# Changing an antibody against a SPOR domain-containing protein

The starting design is an antibody Fv modelled against a SPOR domain-containing protein from Limnohabitans sp. Bal53. Its heavy chain (HC) rests on helices and a neighbouring loop, and its light chain (LC) on strands. Every binding verdict and structure here comes from a computed prediction, not a measurement.

Target sequence: MDSVAPAVSADPSRFDYPDDGRRRVIQVGVFVENSQARSLRQRLLRNGIATLVNVATVQGERSIRIRVGPFTKAAELQSKIDEIKAMGLDARVLTY

Starting design: VH: QVQLVQSGAEVRKPGASVKVSCKASGDSFSSRRLSWVRQAPGQGLEWMGSILPKIEFQAYAQKFQGRVTITADESTSTAYMELSSLRSEDTAIYYCARNDVSSNSIGSWGKGTLVTVSS VL: DIQMTQSPSTLSASIGDRVTITCRASEGIDDNLAWYQQKPGKAPKLLIYKASNLASGAPSRFSGSGSGTDFTLTISSLQPDDFATYYCQQHLYMFLTFGGGTKLEIK

In silico complex, binder last:
């Protein structure tokens, strides 16, 4: 049985996200090496999940962020989080 | 409860390879990340790599990239870690580890496999 | 890679003491931090997950706190069974990183 909590939580497997119209993405991986990032993207695409790439430099080190989204509906966001976690991946939700 | 049974201790010479197995039971094999973590004598824990069997994806620590290969056989619920070009500093206990259903942390650990590299 | 800095590396304490161990991440990891206990010759055992949740079977004298970059493990009243090495570990993504460990010794 799903647990529903009203508190602000970092656990994205709960229905903690309101339908407030804000845009959210799920960050599923952060890599230094392009080859590992590309591999994850290919595997996710093969499993029906399209990804976005964000590249930055953090403290002098390359940071290749792999994301899914955007989402504005909490139910769609939660459904995708559950799918991603069932693959053994972590799912960090970022709000805009 | 998830159980992880690892293969027995190994002795190797420098330059050789070793392959350690980890048989998982008590959960759906493909549903969970499986990781390999080693611990040299008197040292801390060092992540080597992980496999996500459901999507056939592996990630490796940069230190081991090119020397480690992690594979899985879903039909026998067994993961493998192969480390090549062995050196004396690779002497360690090698653990397989499995994520918990209720968390993204490691909930179950194998008992470890001692790999000794000596001339 | 996310670096995990754990302190102290060694801690001496007496039975009954309140003990705290700290762990700092080089960048924000939200609450994606676990604590493990390891006794000599044994595999690590999960103690705390998601920064503050007590693992099944762990004694209630253990608690965890923190979010972002700074985390603590607290033992409210040290027992003989608690002399062990403790590791923090982040698992925000696939690349797992462990702290260097804290060896808790009897004073």
């Amino acid at each position: 049985m799903d647990s529903v909590a009203p508190a602000v939580s970092a656990d994205p497997s709960r229905f903690d996200y309101p339908d407030d119209g804000r845009r959210r993405v799920i960050q599923v991986g952060v890599f230094v090496e392009n080859s590992q990032a590309r591999s994850l993207r290919q595997r996710l695409l093969r499993n029906g999940i399209a990804t976005l790439v964000n590249v930055a430099t953090v403290q002098g080190e390359r940071s290749i962020r792999i994301r899914v989204g955007p989402f504005t509906k909490a139910a769609e966001l939660q459904s995708k989080i559950d799918e991603i976690k069932a693959m053994g991946l972590d799912a960090r939700v970022l709000t805009y | 409860q998830v159980q992880l049974v690892q293969s027995g201790a190994e002795v190797r010479k420098p330059g050789a390879s070793v392959k350690v197995s980890c048989k998982a039971s008590g959960d759906s094999f493909s549903s969970r990340r499986l990781s390999w973590v080693r611990q040299a004598p008197g040292q801390g824990l060092e992540w080597m790599g992980s496999i996500l069997p459901k999507i056939e994806f592996q990630a490796y620590a940069q230190k081991f990239q090119g020397r480690v290969t992690i594979t899985a056989d879903e039909s026998t619920s067994t993961a493998y870690m192969e480390l090549s070009s062995l050196r004396s500093e690779d002497t360690a206990i090698y653990y397989c580890a499995r994520n918990d259903v209720s968390s993204n942390s490691i909930g179950s650990w194998g008992k470890g496999t001692l790999v000794t590299v000596s001339s | 890679d996310i670096q995990m800095t754990q302190s102290p590396s060694t801690l001496s304490a007496s039975i009954g003491d309140r003990v705290t161990i700290t762990c700092r991440a080089s960048e924000g990891i939200d609450d994606n931090l676990a604590w493990y206990q390891q006794k000599p010759g044994k595999a690590p055992k999960l103690l705390i997950y998601k920064a503050s949740n007590l693992a099944s079977g762990a004694p209630s004298r253990f608690s965890g706190s923190g979010s972002g970059t700074d985390f603590t493990l607290t033992i409210s009243s040290l027992q003989p069974d608690d002399f062990a090495t403790y590791y923090c570990q982040q698992h925000l993504y696939m690349f797992l990183t462990f702290g260097g460990g804290t060896k808790l010794e009897i004073k």

Numbering is sequential along each chain. Binder residues carry HC or LC, and unprefixed residues belong to the target. HC F57 sits among F31, S39, L40 and R43, while HC L52 and HC I55 cover residues around M87 and G88. LC Y93 lies along Q27 to V30. Salt bridges join HC E56 to R43, HC R33 to D90 and LC D30 to R92.

Each step alters the incumbent, the best design so far, and its changes are kept only if they improve on it.

1. Q: Is the variant with F to M at HC position 57 and L to W at LC position 92 predicted to outperform the incumbent at binding? A: No, it underperforms badly. HC F57 lay against F31, S39, L40 and R43, and LC L92 against R92, but the variant has no reliable placement. Losing the HC ring or adding LC bulk could be responsible.

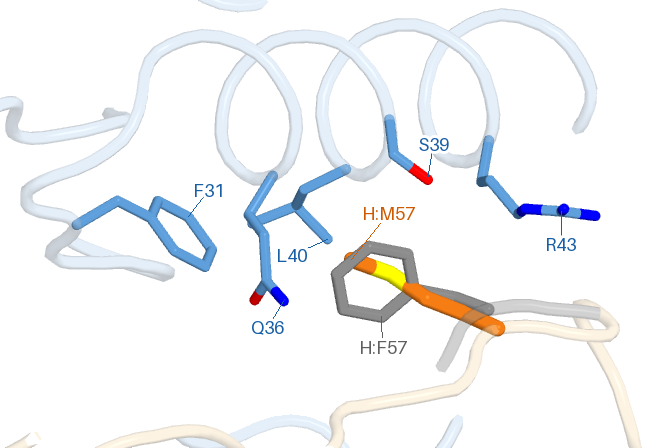
HC F to M at position 57, old side chain gray and new orange, with target F31, L40 and R43 in blue. Dashes in these pictures mark polar contacts in a single prediction; the description keeps to bonds found in a majority of the models.

2. Q: Would you expect tighter or looser binding from I to W at HC position 55 and A to T at HC position 59? A: Much looser, by prediction. HC W55 keeps isoleucine's neighbours R43, N47 and M87 and adds a backbone hydrogen bond to R43, while HC position 59 still only grazes Q36. However, HC E56 loses its salt bridge, HC L52 leaves L89 and HC F57 leaves F31, suggesting that tryptophan crowds the loop.

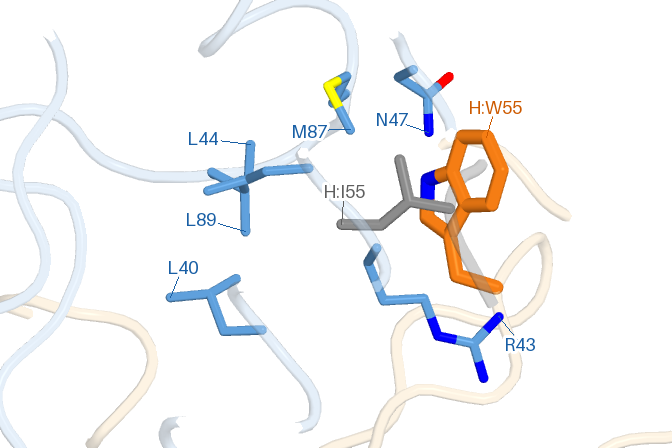
HC I to W at position 55, with target R43, N47 and M87.

3. Q: Are L to H at HC position 52 and F to L at HC position 57 expected to increase affinity? A: No, a large decrease is expected. No dependable arrangement emerges. A polar ring replaces the leucine on G88 and L89, and the aromatic ring beside F31 disappears, so both hydrophobic patches may suffer.

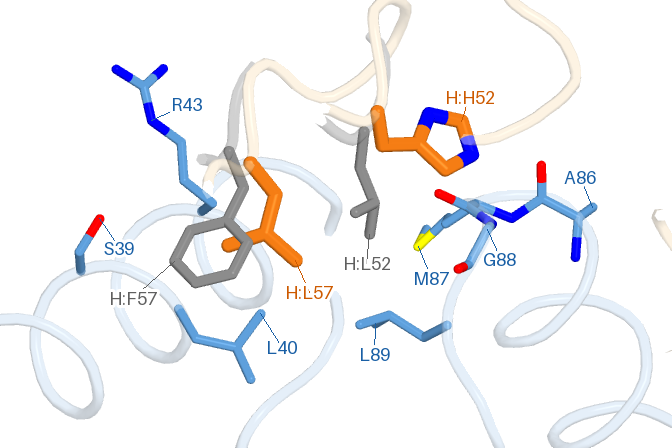
HC L to H at position 52 and F to L at position 57, overlaid on the earlier pose near target L40, G88 and L89.

4. Q: Do I to M at HC position 55 and H to V at LC position 91 beat the incumbent in predicted binding? A: No, they fall far short. HC M55 keeps R43 and M87 and trades N47 for L44 and L89. LC position 91 only brushes D90 either way. These contacts do not explain so large a loss.

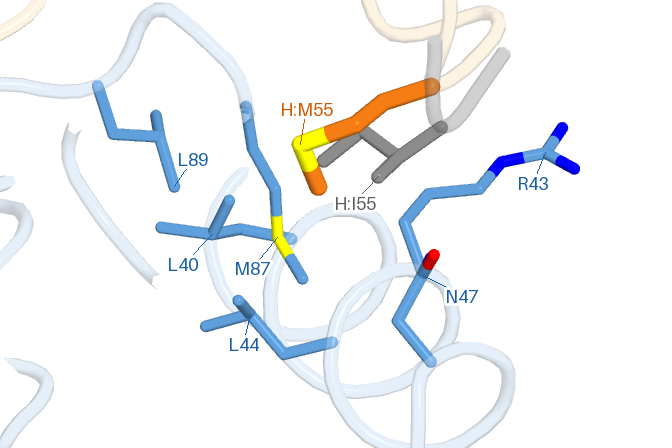
HC I to M at position 55, with target R43, L44, M87 and L89.

5. Q: Is modelled binding tighter or looser with S to H at HC position 31 and Y to F at LC position 93? A: Tighter, and both changes enter the incumbent. Where serine hardly reached A86, HC H31 rests against it, hydrogen-bonds to its backbone and pairs backbones with G88. Lacking a hydroxyl, LC F93 gives up the Q27 hydrogen bond and lies on hydrophobic V30, F31 and V32. The antibody shifts: HC R33 releases G88 and D90, LC D31 replaces LC D30 as the partner of R92, and LC M94 forms a backbone hydrogen bond with V30. Neither change can be credited alone.

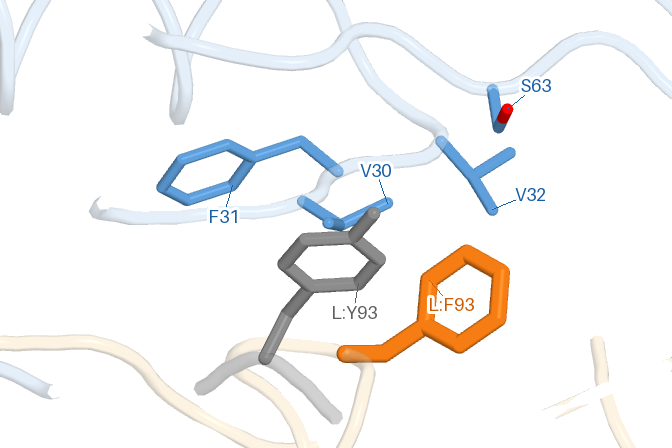
LC Y to F at position 93, with the old binder overlaid on the new pose near target V30, F31 and V32.

6. Q: Should F to D at HC position 57 and N to R at HC position 104 raise predicted affinity? A: No, it drops sharply, and the pose becomes uncertain. Aspartate brings charge to the ring's hydrophobic seat by F31 and L40. Arginine could in principle pair with D90, but may not fit where HC N104 hydrogen-bonded to it.

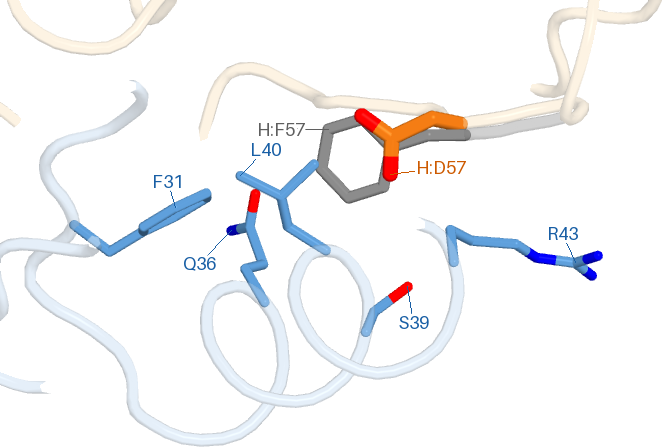
HC F to D at position 57, overlaid on the earlier pose near target F31, S39 and L40.

7. Q: Are F to T at HC position 57 and N to Y at HC position 104 predicted to outperform the incumbent? A: No, they underperform heavily, without a trustworthy pose. Threonine is probably too small to span F31, S39 and L40, and tyrosine may be too large to reproduce asparagine's bond to D90.

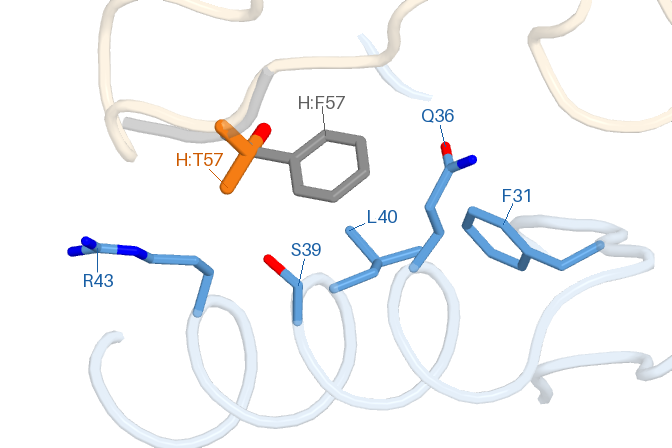
HC F to T at position 57, overlaid on the earlier pose near target F31, S39 and L40.

8. Q: Do E to L at LC position 27 and L to Y at LC position 92 tighten or loosen predicted binding? A: They tighten it, and both are carried forward. LC E27 touched E61, whereas LC L27 also reaches V58 and Q59. LC Y92 stays on V30, though LC F95 leaves V32. Removing an acid beside another acid plausibly helps, but tyrosine may contribute too.

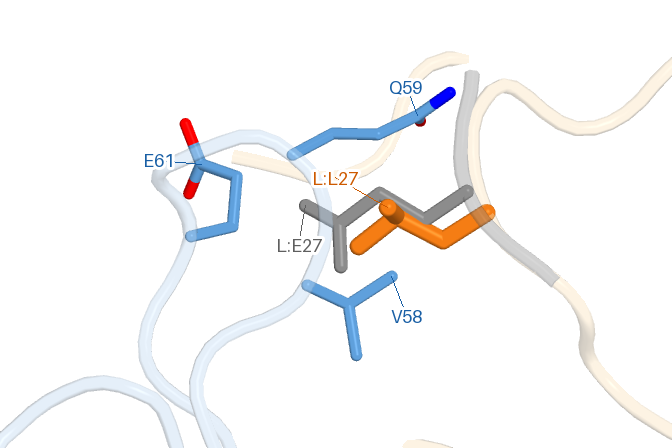
LC E to L at position 27, with target V58, Q59 and E61.

9. Q: Is higher affinity expected from I to Y at HC position 55 and F to Y at LC position 93? A: No, a steep decrease is expected, and the variant cannot be placed reliably. A ring may crowd isoleucine's site among R43, N47 and M87, while the restored LC hydroxyl may suit V30, F31 and V32 poorly.

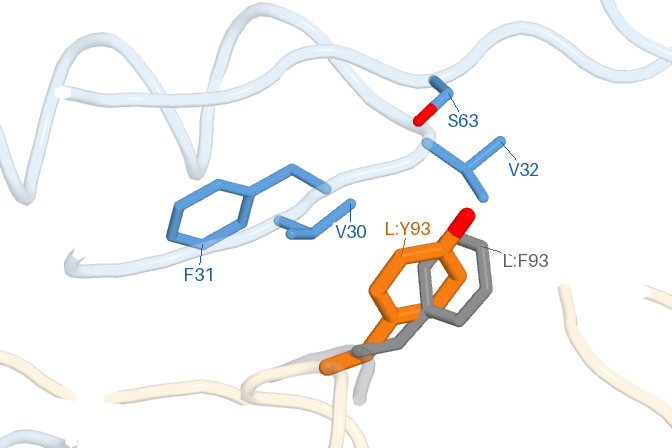
LC F to Y at position 93, overlaid on the earlier pose near target V30, F31 and V32.

10. Q: Does the variant with L to V at HC position 52 and L to I at LC position 27 surpass the incumbent in modelled binding? A: No, it underperforms. HC V52 still meets G88 and L89, but HC H31 loses its backbone bond to G88. LC I27 retains V58 and E61 and drops Q59. Side chains that branch near the backbone may fit less well than leucine.

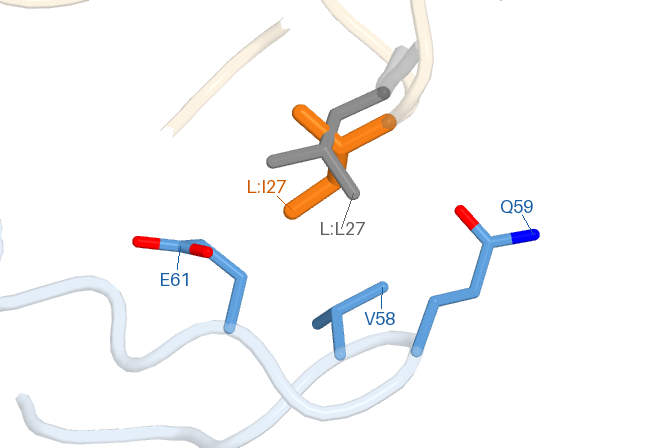
LC L to I at position 27, with target V58, Q59 and E61.

11. Q: Would you predict tighter or looser binding with A to V at HC position 59 and L to R at LC position 27? A: Neither, the prediction is about level, so the incumbent stays. HC position 59 still skims Q36. LC R27 gives up V58 and Q59 for a salt bridge with E61 and hydrogen bonds to S63 and the backbones of E61 and R62, while LC D1 loses its bond to E61. Polar gains seem to balance the losses.

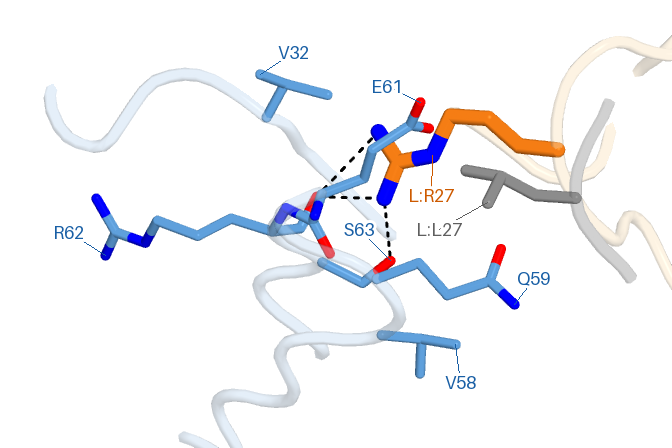
LC L to R at position 27, with target E61, R62 and S63.

12. Q: Are F to G at HC position 57 and Y to L at LC position 92 expected to increase affinity? A: No, a large decrease is expected, with no credible pose. Leucine already sat against V30 in an earlier incumbent, so suspicion falls mainly on glycine, which offers no side chain to F31, S39 and L40.

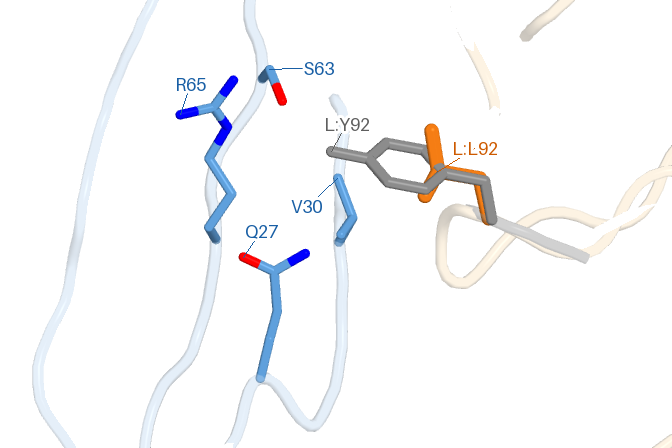
LC Y to L at position 92, overlaid on the earlier pose near target Q27, V30 and R65.

13. Q: Are D to T at LC position 31 and Y to V at LC position 92 predicted to outdo the incumbent? A: No, they do far worse. The salt bridge from LC D31 to R92 vanishes, and threonine finds no lasting partner. LC V92 scarcely reaches V30, where tyrosine rested. Lost charge pairing and lost packing may both matter.

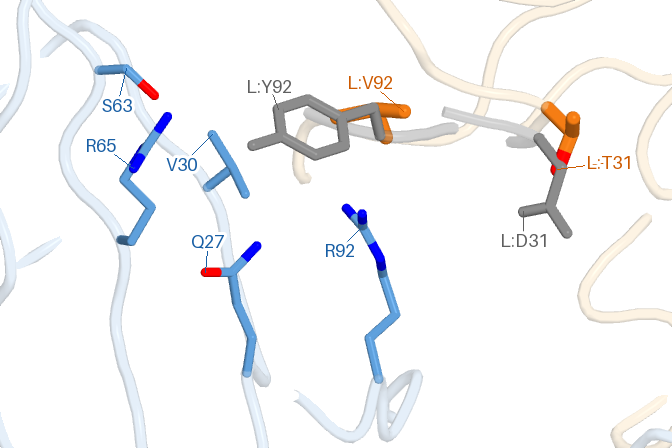
LC D to T at position 31 and Y to V at position 92, with target V30 and R92.

14. Q: Is computed binding tighter or looser after N to Q at LC position 32 and K to R at LC position 50? A: Neither, it is much the same. LC Q32 leans on R92, which asparagine only brushed, and LC R50 just reaches P12, where lysine had no stable contact. The new packing may offset the loss of the LC D31 salt bridge and the LC D1 bond to E61.

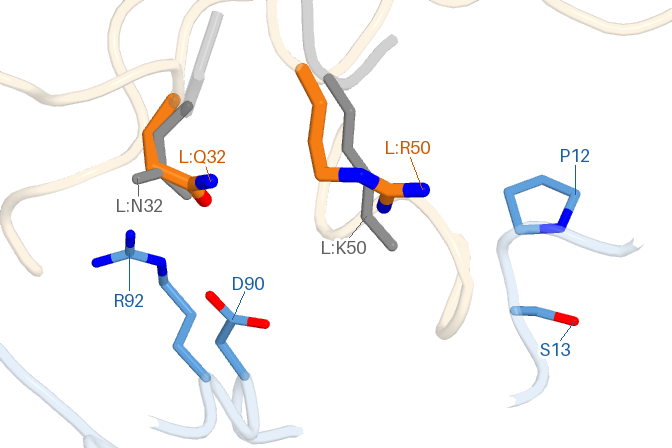
LC N to Q at position 32 and K to R at position 50, with target P12 and R92.

15. Q: Should F to Y at HC position 57 and S to Q at HC position 102 raise predicted affinity? A: No, little change is expected. HC Y57 keeps S39 and L40 and exchanges F31 for R43. HC Q102 grazes P12, where serine had no regular partner, and LC L27 slips off V58 and Q59. Retaining an aromatic ring probably keeps the HC site filled.

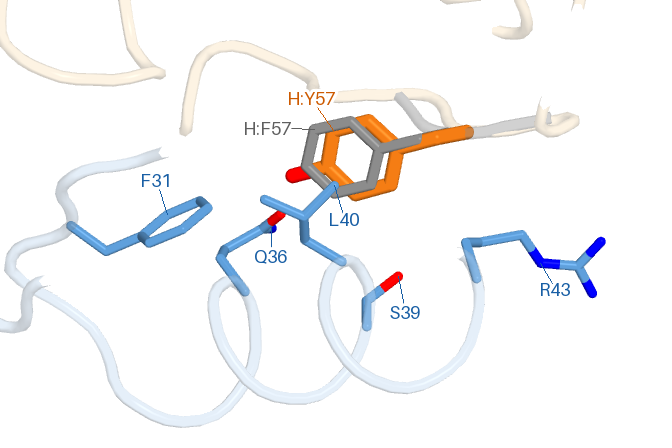
HC F to Y at position 57, with target F31, S39, L40 and R43.

16. Q: Do L to I at HC position 52 and F to Y at LC position 93 outperform the incumbent in predicted binding? A: No, they underperform. HC I52 keeps G88 and L89, and LC Y93 keeps V30, F31 and V32. As in step 10, HC H31 loses its backbone bond to G88, which hints at a cost of branching near the backbone, though the hydroxyl may also count.

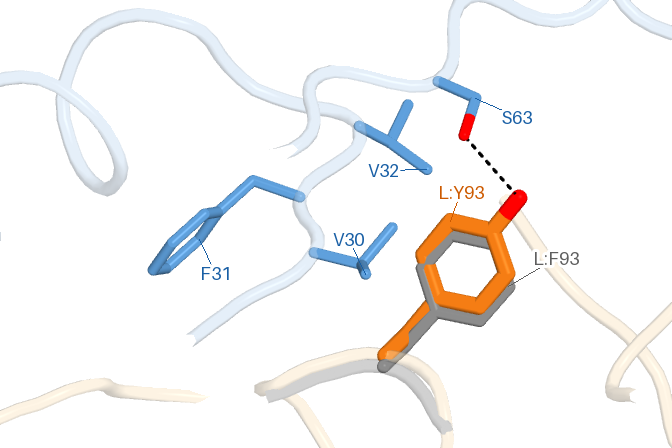
LC F to Y at position 93, with target V30, F31 and V32.

17. Q: Would you expect tighter or looser binding from R to Y at HC position 33 and L to H at LC position 27? A: Far looser, as modelled. HC Y33 meets L89, whereas arginine only skimmed G88, but HC H31 no longer rests against A86. LC H27 retains only E61. Reduced packing at both sites may outweigh the gain.

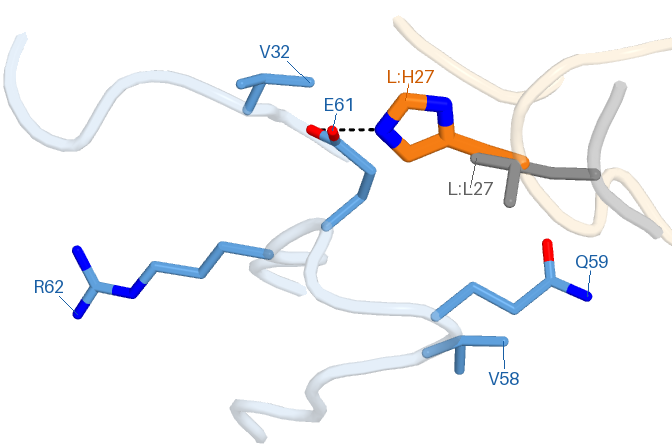
LC L to H at position 27, with target V58, Q59 and E61.

18. Q: Are R to K at HC position 33 and L to G at HC position 52 expected to increase affinity? A: No, a large decrease is expected, and the placement is uncertain. Lysine preserves the charge of a residue that hardly touched G88, so stripping leucine from G88 and L89 seems the likelier cause.

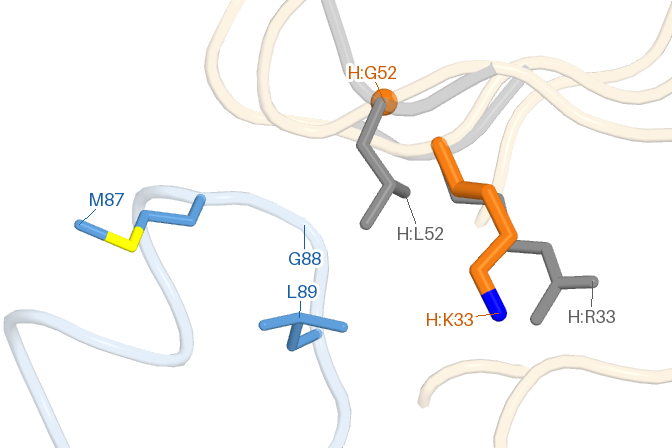
HC R to K at position 33 and L to G at position 52, overlaid on the earlier pose near target M87, G88 and L89.

The best design combines steps 5 and 8 and is predicted to bind better than the start, with a confidently modelled interface. It carries HC H31, LC L27, LC Y92 and LC F93.

Final design: VH: QVQLVQSGAEVRKPGASVKVSCKASGDSFSHRRLSWVRQAPGQGLEWMGSILPKIEFQAYAQKFQGRVTITADESTSTAYMELSSLRSEDTAIYYCARNDVSSNSIGSWGKGTLVTVSS VL: DIQMTQSPSTLSASIGDRVTITCRASLGIDDNLAWYQQKPGKAPKLLIYKASNLASGAPSRFSGSGSGTDFTLTISSLQPDDFATYYCQQHYFMFLTFGGGTKLEIK

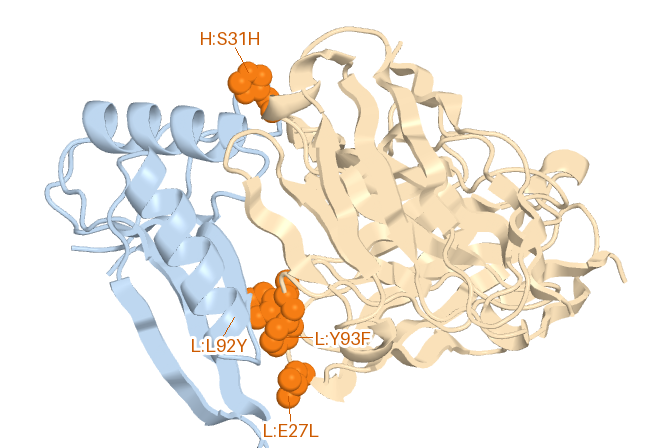
The final complex, target pale blue and binder pale orange, with side chains that differ from the start as orange spheres.

Because changes come in pairs, preferences at single positions are inferences. Against the helices and adjoining loop, the predictions favor phenylalanine or tyrosine at HC position 57, isoleucine at HC position 55 and leucine at HC position 52. Polar partners surround this hydrophobic core: HC H31 for the A86 and G88 backbone, HC E56 for R43 and HC N104 for D90.

Along the strands, they favor aromatic LC Y92 and LC F93 around V30, the backbone bond from LC M94, and a partner for R92 such as LC D31. Near E61, LC position 27 suits leucine and appears to tolerate arginine, while designs with glutamate, isoleucine or histidine fare worse.

The predictions argue against removing the ring at HC position 57, putting longer or bulkier residues at HC position 55, shortening or reshaping HC L52, and giving up the contacts with V30 and R92 together.